# Fitting an antibody Fv to a charged face of a DUF503 protein

The target, a DUF503 domain-containing protein from a Chloroflexota bacterium, presents a site where acidic, basic and hydrophobic side chains lie close together. Its helices contribute lysine and arginines, while neighbouring loops and strands mix carboxylates with leucine and phenylalanine. A binder has to cover the nonpolar surface while giving the charges it buries something in place of water.

Target sequence: MTVVTVLTVELLIFESASLKDKRSVVRSVLQRTRNKFGVAAAEVDDQDDRTRAKLAFAAISSDSQISHANAQKVIEFLERERLDCQLGEVSTETFSL

Starting Fv: VH: EVQLQQSGAELVKPGASVKLSCTASGFTISDHNLHWVKQRPEQGLEWIGRINLYKGTTKYDPKFQGKATITADTSSNSAYLQLSSLTSEDTAVYYCSRNGLLGGLRYWGQGTLVTVSA VL: DIQMTQSPSSLSASLGGKVTITCKASQDVFNEVAWYQHKPGKGPRLLIHYDNSLEPGIPSRFSGSGSGRDYSFSISNLEPEDIATYYCLQYFYGITFGGGTKLEIK

The two are predicted to dock like this:
């Protein structure tokens, strides 16, 4: 059984002075989450917005509790005060394949 | 330019309370975390806590629960640290700070000296 | 809660020399470590964030490295202006400073 939990988050970078600054933050977040949690990660919307990014993450497992727990670890990581940005809307959806 | 301007030195008696201010310019405090840090002579730096106005939350180091209260006023673009039931242990320089874009406490106020003396 | 154990508490070194300061976290902090210089009468100065990323305007003779729980900070080619107290900070779980290292130049 293959289970995928898709996590979608809004990242708010209020003091971003440019698209270059926003993309630097997004690149850092995507790299850190991939390396730490082994998830697939991408920016999926608002690519041209200087202060907002929509990010998606996918956690795959044979067990829905495990895939959901892995997505929660990503949420907890993003909610820590390590960057000068805020976590906005968060949604999860789990799929059996 | 991001700047954090802190209130002047305080000389206070044991058992009293004091409220320190930190006024921001070059950014809007409601969009950021603002932190307070204590520095005692020979004791180093200690994180007190932070306020997040966007989420409406505060967080404190456990050793400052009940001692420190962090508030803010968006109309004056200022954050405040209130210290209660002052003792000689509270004699210190207190800093306000804000995160940098990619991490760390990058922006610092000049510090406010609080002296607790009988 | 994460503890940061910084060593040594004080250091004496010669001009032009090199010093290394270490911090050990009580648990993995995933490179979320910063290093600060603090001089009397001034606010702390951020030197390095995210383990080894040098802040703009900071000389390259300052460096950081580490992973997991173990982090190091080095100053090469010591100058008189480097006399200060240095702190590590973790910002992965809340914020915790190390105990500080007082650097003297002999």
């Amino acid at each position: 059984m293959t289970v995928v939990t898709v996590l979608t988050v809004e990242l708010l970078i209020f003091e971003s002075a440019s698209l270059k600054d926003k993309r630097s933050v997004v690149r850092s977040v995507l790299q850190r989450t991939r390396n730490k949690f082994g998830v697939a990660a991408a920016e999926v919307d608002d690519q041209d917005d200087r202060t907002r990014a929509k990010l998606a993450f996918a956690a795959i497992s044979s067990d829905s509790q495990i895939s959901h727990a892995n997505a929660q670890k990503v949420i907890e990581f993003l909610e820590r005060e390590r960057l000068d940005c805020q976590l906005g809307e968060v949604s999860t959806e789990t799929f059996s394949l | 330019e991001v700047q954090l301007q802190q209130s002047g030195a305080e000389l206070v008696k044991p058992g009293a309370s004091v409220k320190l201010s930190c006024t921001a310019s070059g950014f809007t405090i409601s969009d950021h975390n603002l932190h307070w840090v204590k520095q005692r002579p020979e004791q180093g730096l200690e994180w007190i806590g932070r306020i997040n106005l966007y989420k409406g939350t505060t967080k404190y180091d456990p050793k400052f629960q009940g001692k420190a209260t962090i508030t803010a006023d968006t109309s004056s673009n200022s954050a405040y640290l209130q210290l209660s039931s002052l003792t000689s242990e509270d004699t210190a320089v207190y800093y306000c700070s804000r995160n940098g874009l990619l991490g760390g406490l990058r922006y610092w106020g000049q510090g406010t000296l609080v002296t607790v003396s009988a | 809660d994460i503890q940061m154990t910084q060593s040594p508490s004080s250091l004496s070194a010669s001009l032009g020399g090199k010093v290394t300061i270490t911090c050990k976290a009580s648990q993995d902090v995933f490179n979320e470590v910063a290093w600060y210089q603090h001089k009397p009468g001034k606010g702390p100065r951020l030197l390095i964030h995210y383990d080894n990323s040098l802040e703009p305007g900071i000389p390259s003779r300052f460096s950081g490295s580490g992973s997991g729980r173990d982090y190091s900070f080095s100053i090469s080619n010591l100058e008189p202006e480097d006399i200060a107290t240095y702190y590590c900070l973790q910002y992965f779980y809340g914020i915790t400073f190390g105990g500080g290292t007082k650097l003297e130049i002999k």

Numbering runs sequentially along each chain, with no antibody numbering scheme. Binder residues are marked VH or VL, and unmarked residues belong to the target. Every structure and binding outcome here is computed from a model of the interface, and none is measured.

## Trial 1. VH Thr28Asp + Asn33Leu + Tyr54Glu

With VH Thr28Asp + Asn33Leu + Tyr54Glu, the binder is predicted to fall far short of the starting design, the first running best. The variant cannot be placed reliably. Originally, VH Tyr54 lies against Leu12, Phe14 and Gln86, while VH Thr28 and Asn33 graze Glu15 and Glu81. A carboxylate probably suits neither the hydrophobic patch nor the vicinity of Glu15, though the swaps cannot be judged separately.

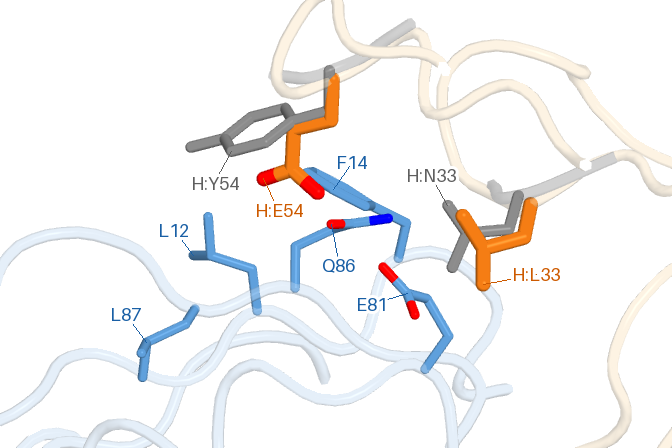
VH Tyr54Glu and Asn33Leu, overlaid on the starting pose near Leu12, Phe14, Glu81 and Gln86, with old side chains gray, new ones orange and target residues blue. These views use one predicted model apiece and draw its polar contacts as dashes; the discussion ignores those that don't recur across predictions.

## Trial 2. VH Arg50Pro + Gly100Pro + VL Tyr93Asp

When it comes to VH Arg50Pro + Gly100Pro + VL Tyr93Asp, predicted binding gets much worse. No dependable pose emerges. The swaps remove the salt bridge from VH Arg50 to Glu81 and the VL Tyr93 ring resting on Arg80. The prolines also restrict the backbone, including CDR-H3 beside Asp84, and any of these changes could be responsible.

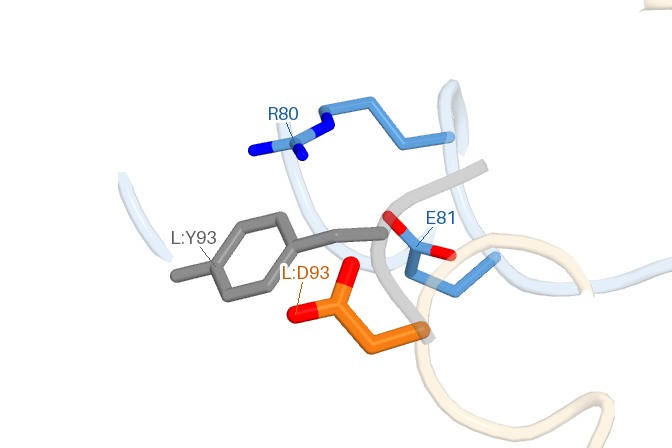
VL Tyr93Asp beside Arg80 and Glu81.

## Trial 3. VH His32Tyr + Asn33Arg

With VH His32Tyr + Asn33Arg, the modelled complex seems just as tightly bound. In CDR-H1, VH His32 hydrogen bonds to Glu15 and Asp84, whereas tyrosine only leans on Phe14 and Asp84. VH Arg33 reaches further than asparagine, touching Glu81 and bonding to the backbone of Leu83 and Cys85. Gains and losses may cancel, and the starting design stays.

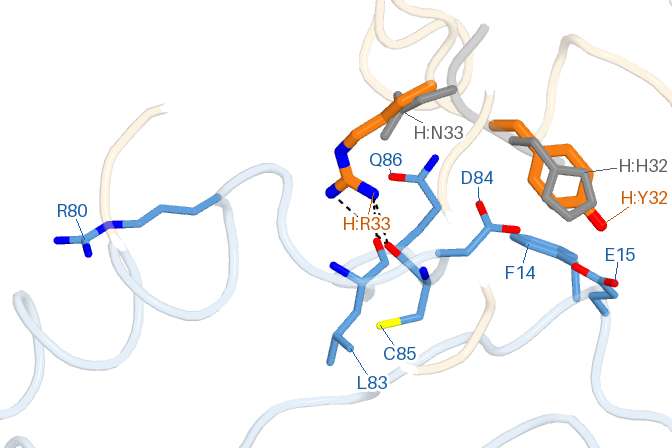
VH His32Tyr and Asn33Arg with Phe14, Glu15, Leu83, Asp84 and Cys85.

## Trial 4. VH Phe27Tyr

For the VH Phe27Tyr variant, the interface is predicted to bind worse. VH Phe27 only brushes Glu15, yet adding a hydroxyl leaves the binding pose uncertain. The contacts do not explain this. The residue often helps support CDR-H1 from within, so the effect may be indirect.

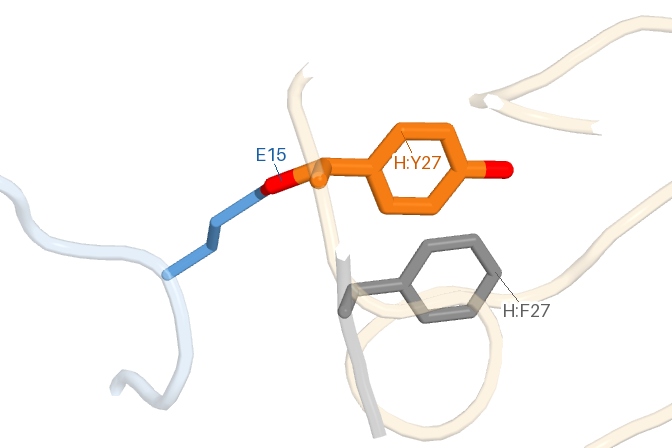
VH Phe27Tyr near Glu15.

## Trial 5. VH Asp31Asn + Lys55Thr + Leu101Phe

After VH Asp31Asn + Lys55Thr + Leu101Phe, the binder is expected to hold on far more loosely than the running best. VH Asp31 sits against Phe14, VH Lys55 skims Glu79, Gln86 and Leu87, and VH Leu101 rests on Asp21 and Val25. Crowding by the new ring or loss of a positive charge could hurt, but without a trustworthy pose the cause stays open.

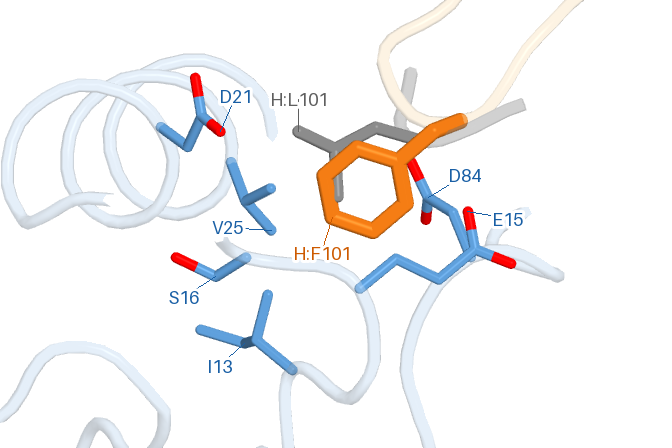
VH Leu101Phe near Ile13, Asp21 and Val25.

## Trial 6. VH Leu101Val + Leu102Tyr

Assessed in the model, VH Leu101Val + Leu102Tyr underperforms the running best. Both CDR-H3 leucines originally touch Val25 on a target helix. VH Val101 instead meets Glu15, VH Tyr102 hydrogen bonds to Asp21, and VH Asn99 loses its contacts with Asp84 and the Glu81 backbone. The new bond apparently cannot repay the lost hydrophobic cover and loop contacts.

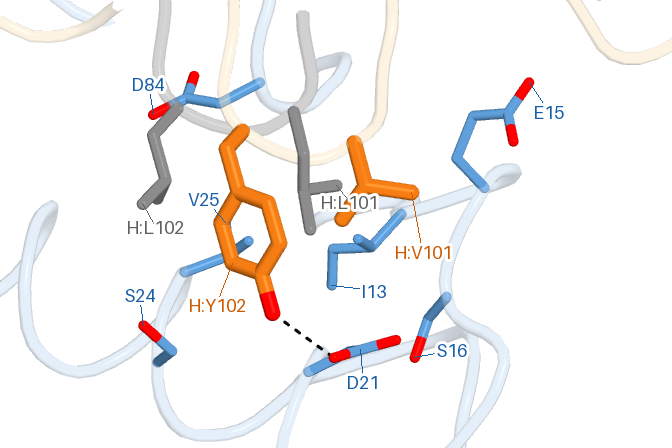
VH Leu101Val and Leu102Tyr with Glu15, Asp21, Val25 and Asp84.

## Trial 7. VH Asn33Thr + Leu102Ile + VL Phe92Lys

As for VH Asn33Thr + Leu102Ile + VL Phe92Lys, computed binding gets much worse. The model finds no convincing arrangement. VL Phe92 lies against Arg80 and bonds to Arg82 through its backbone, so a lysine there would plausibly be repelled. The β-branched replacements in VH, near Glu81 and Val25, may also contribute.

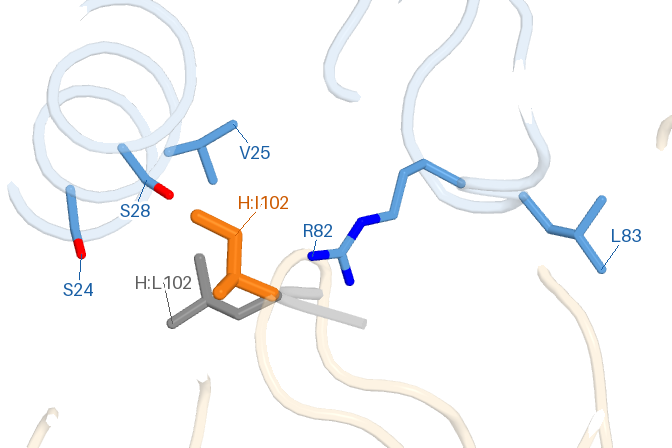
VH Leu102Ile near Ser24, Val25 and Ser28.

## Trial 8. VH Asp31Arg

With VH Asp31Arg, the complex seems about as tightly bound in the prediction. Arginine keeps the Phe14 contact, removes a negative charge near Glu15 and adds a backbone hydrogen bond to Gln86. It forms no salt bridge, and the result suggests that charge here matters little by itself. The swap is not kept.

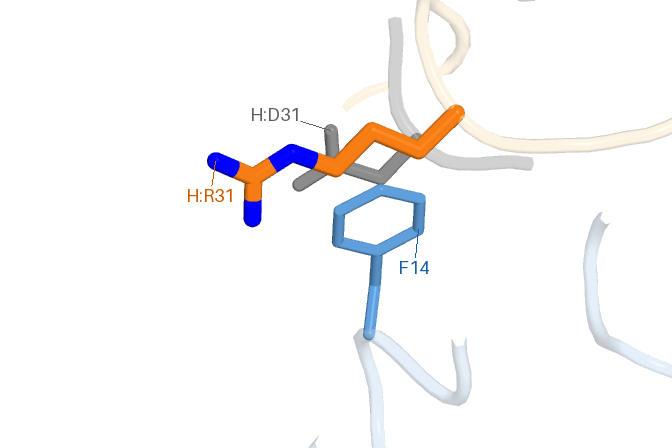
VH Asp31Arg against Phe14.

## Trial 9. VH Asp31Asn + VL Phe30Tyr + Tyr91Met

For the VH Asp31Asn + VL Phe30Tyr + Tyr91Met variant, the interface is predicted to bind better. Each position keeps its old partner and adds a hydrogen bond through its backbone. VH Asn31 stays on Phe14 and bonds to Gln86, VL Tyr30 bonds to Lys36 while extending to Phe37, and VL Met91 bonds to Arg82.

Elsewhere, VH Thr28 now bonds to Glu15, and VH Gly104 pairs with the Arg82 backbone. This suggests a closer fit across both chains, with no single swap clearly responsible. All three enter the running best.

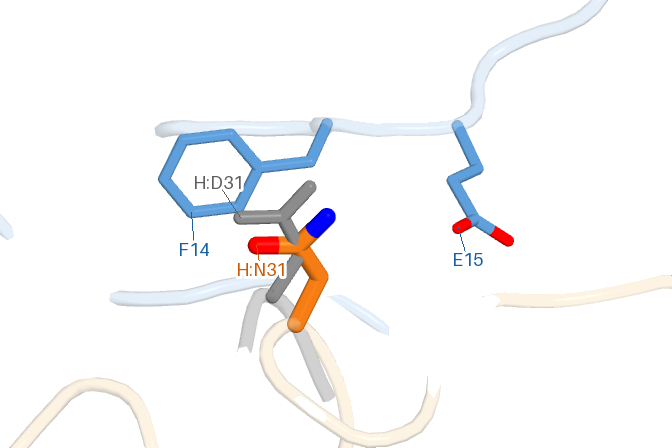
VH Asp31Asn beside Phe14 and Glu15.

## Trial 10. VH Tyr54Gly + Leu101Tyr

After VH Tyr54Gly + Leu101Tyr, the modelled binder holds on about as tightly as the running best. Glycine uncovers Leu12 and Phe14, and VH Asn52 loses its bond to Gln86. VH Tyr101, however, reaches Ile13 and Phe14 as well as Val25, and bonds to the backbone from Phe14 to Ser16. One ring may be compensating for the other. Neither swap is kept.

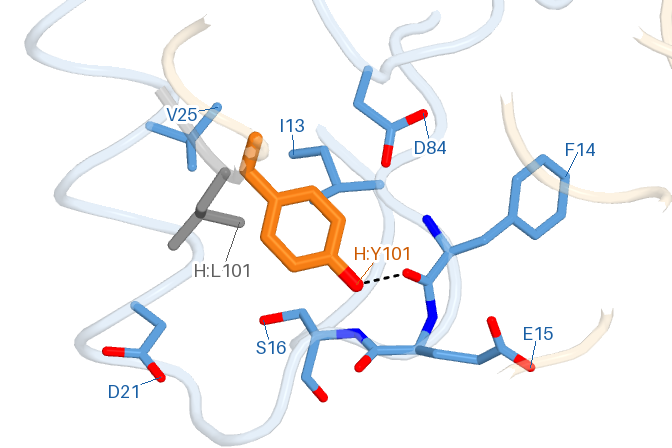
VH Leu101Tyr with Ile13, Phe14, Glu15, Ser16 and Val25.

## Trial 11. VH Tyr54Phe + VL Tyr30Phe + Asp51Thr

In the model, VH Tyr54Phe + VL Tyr30Phe + Asp51Thr performs like the running best. VH Phe54 preserves the contacts with Leu12, Phe14 and Gln86, suggesting the hydroxyl is dispensable. VL Phe30 keeps only its contact against Lys36, VL Thr51 gives up a salt bridge to that lysine, and VH Thr28 releases Glu15. These interactions seem to cost little, and the running best is unchanged.

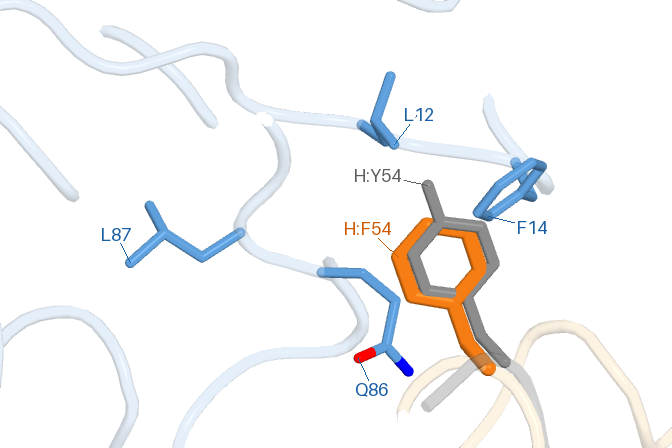
VH Tyr54Phe with Leu12, Phe14 and Gln86.

## Trial 12. VL Tyr30Gln + Phe92Asp

When it comes to VL Tyr30Gln + Phe92Asp, predicted binding gets better. VL Phe92, which by now lies against Phe37 and Phe77, gives way to a carboxylate that forms a salt bridge with Arg80. VL Gln30 leaves Phe37 but retains its hold on Lys36. VH Arg98 also gains a bridge to Glu15 as VH Thr28 lets go.

Charge pairing seems to suit this basic region better than aromatic bulk, although neither swap is tested alone. Both carry forward.

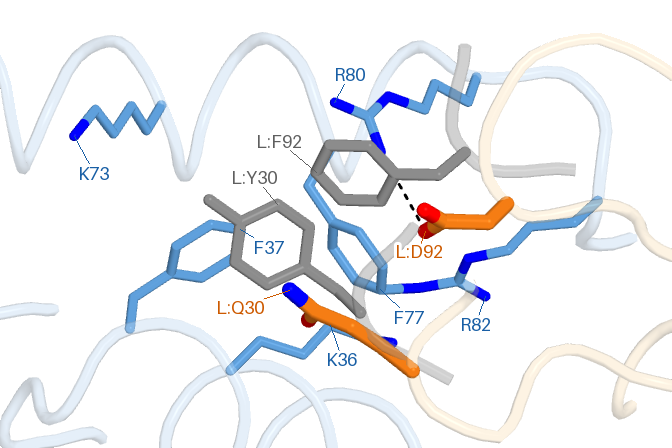
VL Phe92Asp and Tyr30Gln with Lys36, Phe37, Phe77, Arg80 and Arg82.

## Trial 13. VH His32Lys

With VH His32Lys, the computed complex seems more tightly bound. Histidine's hydrogen bonds to Glu15 and Asp84 become a salt bridge to Asp84 and a bond to the Phe14 backbone. A flexible, fully charged side chain probably serves this acidic spot better than a mostly neutral ring.

VH Thr28 regains Glu15 and VH Asn33 bonds to Gln86, while the bridges from VH Lys59 to Glu81 and VH Arg98 to Glu15 lapse. The net gain belongs to this one swap, which joins the running best.

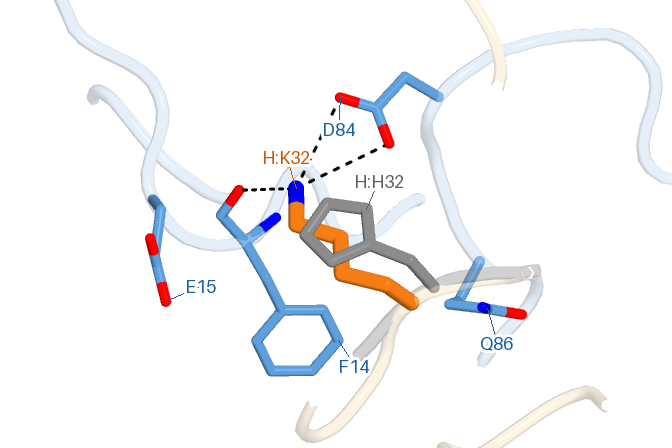
VH His32Lys among Phe14, Glu15, Asp84 and Gln86.

## Trial 14. VH Thr28Asp + Gly104Leu

For the VH Thr28Asp + Gly104Leu variant, the modelled interface binds far worse. VH Asp28 loses threonine's bonds to Glu15 and may be repelled by it. VH Leu104 does no more than graze Arg82, while VH Asn99 loses contacts with Arg82 and Asp84, and VH Leu102 its bond to Arg32. Trials 11 and 12 tolerate losing the threonine bonds, so the added charge or a distorted CDR-H3 is the likelier cause.

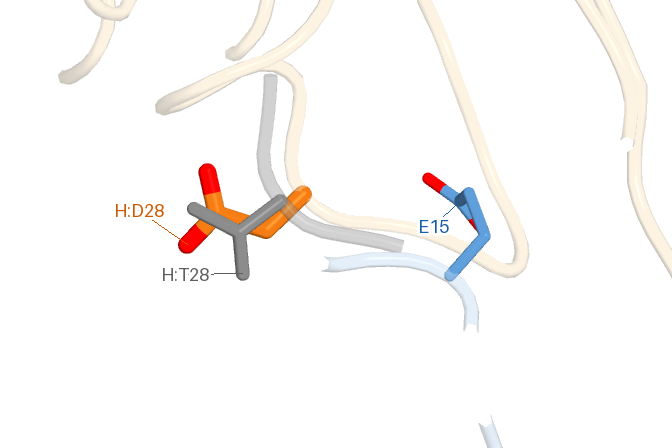
VH Thr28Asp near Glu15.

## Trial 15. VH Lys32Gln + Asn99Gln + Gly104Lys

After VH Lys32Gln + Asn99Gln + Gly104Lys, the predicted hold is far looser than that of the running best. No reliable pose remains. VH Gln32 cannot form the Asp84 salt bridge, and VH Lys104 brings positive charge toward Arg82. VH Asn99 bonds to the backbone of Glu81 and Arg82, a geometry that a longer amide may miss.

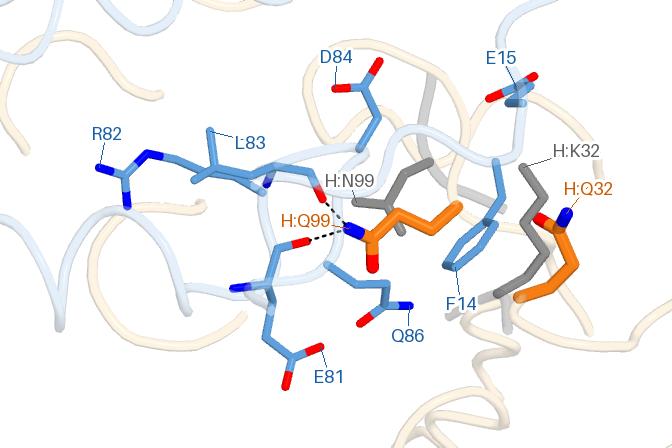
VH Asn99Gln and Lys32Gln with Phe14, Glu81, Arg82 and Asp84.

## Trial 16. VH Asn31Arg + Leu102Phe

Assessed by prediction, VH Asn31Arg + Leu102Phe underperforms the running best. VH Arg31 reproduces asparagine's contacts with Phe14 and Gln86, though VH Asn33 loses its own Gln86 bond. VH Phe102 keeps Ser24 and Arg32 but leaves Val25. Since arginine is harmless in trial 8, on an earlier background, the ring is the stronger suspect.

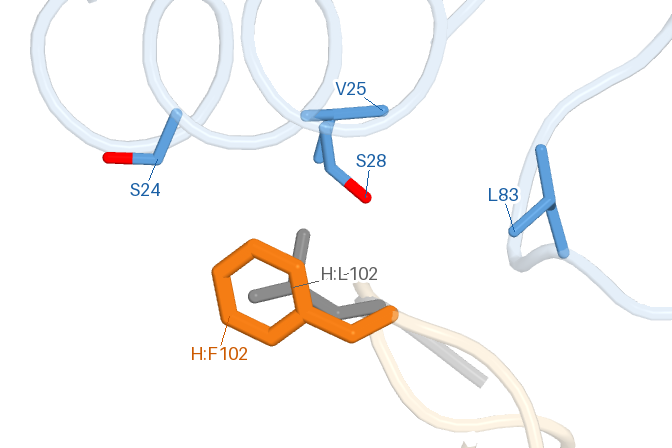
VH Leu102Phe beside Ser24, Val25 and Ser28.

## Trial 17. VH Asn52Asp + VL Tyr50Arg

As for VH Asn52Asp + VL Tyr50Arg, binding is expected to get much worse. VH Asp52 keeps the hydrogen bond to Gln86 but can no longer donate one to Glu81. VL Tyr50 bonds to Ser28 and lies along Arg32, whereas arginine loses that bond and sets its charge beside Arg32. Both swaps replace a neutral partner with a like charge, which probably explains the drop.

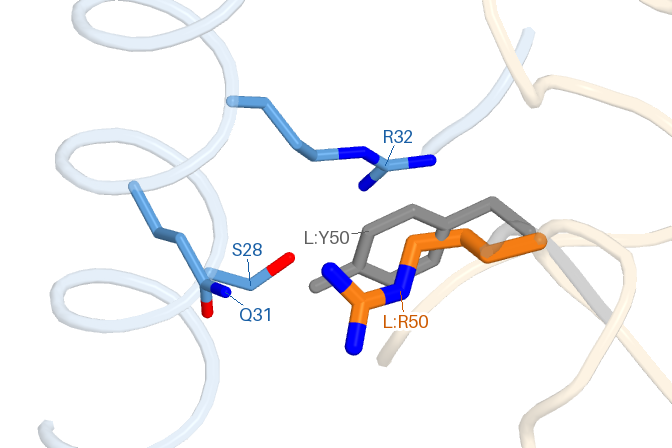
VL Tyr50Arg with Ser28, Gln31 and Arg32.

## Trial 18. VH Tyr54Asn + Gly100Asp + VL Tyr93Thr

With VH Tyr54Asn + Gly100Asp + VL Tyr93Thr, the modelled complex seems far more loosely bound. VH Asn54 abandons Leu12 and Phe14, this time with no new ring to compensate. VH Asp100 loses glycine's backbone bond to Asp84 and puts an acid near it, while VL Thr93 drops a marginal contact with Arg80. VH Lys32 turns from Asp84 to Glu15, and VH Asn31 and Asn33 release Gln86, suggesting a widely disturbed interface.

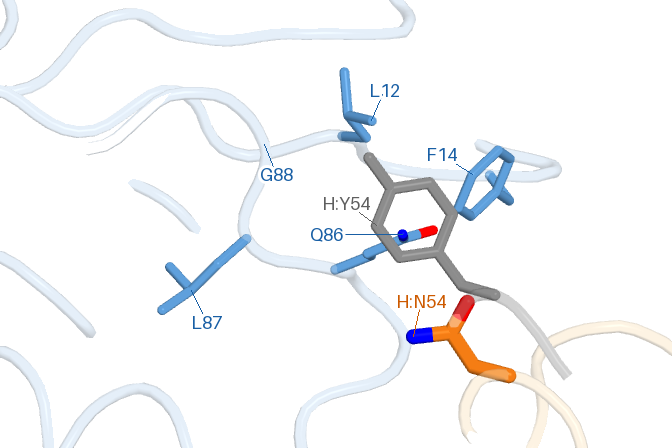
VH Tyr54Asn with Leu12, Phe14 and Gln86.

## What this target wants from a binder

The best design overall comes from trial 13. It differs from the start by VH Asp31Asn + His32Lys and VL Phe30Gln + Tyr91Met + Phe92Asp, and is predicted to bind far better, with a confidently modelled interface.

Final Fv: VH: EVQLQQSGAELVKPGASVKLSCTASGFTISNKNLHWVKQRPEQGLEWIGRINLYKGTTKYDPKFQGKATITADTSSNSAYLQLSSLTSEDTAVYYCSRNGLLGGLRYWGQGTLVTVSA VL: DIQMTQSPSSLSASLGGKVTITCKASQDVQNEVAWYQHKPGKGPRLLIHYDNSLEPGIPSRFSGSGSGRDYSFSISNLEPEDIATYYCLQMDYGITFGGGTKLEIK

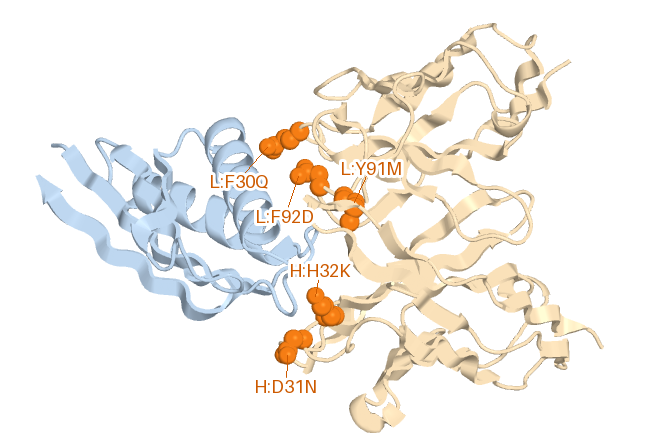
The whole final complex, with the target pale blue, the binder pale orange and side chains that differ from the start as orange spheres.

The predictions favor matching each charged region with its opposite. VH Lys32 and Arg98 pair with Asp84, and VH Arg50 with Glu81. VL Glu32 and Asp92 serve the basic group of Arg32, Lys36, Arg80 and Arg82, supported by neutral VL Gln30, Tyr50 and Met91. Only VH Lys32 is shown to help on its own, so the other preferences are inferred from contacts and combined swaps.

Between the charges, the models favor small hydrogen-bonding side chains: VH Thr28 at Glu15, and asparagines at VH 31, 33, 52 and 99 along the stretch from Glu81 to Gln86. Hydrophobic cover comes from an aromatic ring at VH 54 over Leu12 and Phe14, and from leucines at VH 101 and 102 over Val25. Tyrosine at VH 101 may substitute when the VH 54 ring is absent.

The predictions argue against acids at VH 28, 52, 54 and 100, and against positive charges at VL 50, VL 92 and VH 104. They also favor leaving VH Phe27, Leu102, Gly100 and Gly104 alone, since every variant that changes one of them is predicted to bind worse.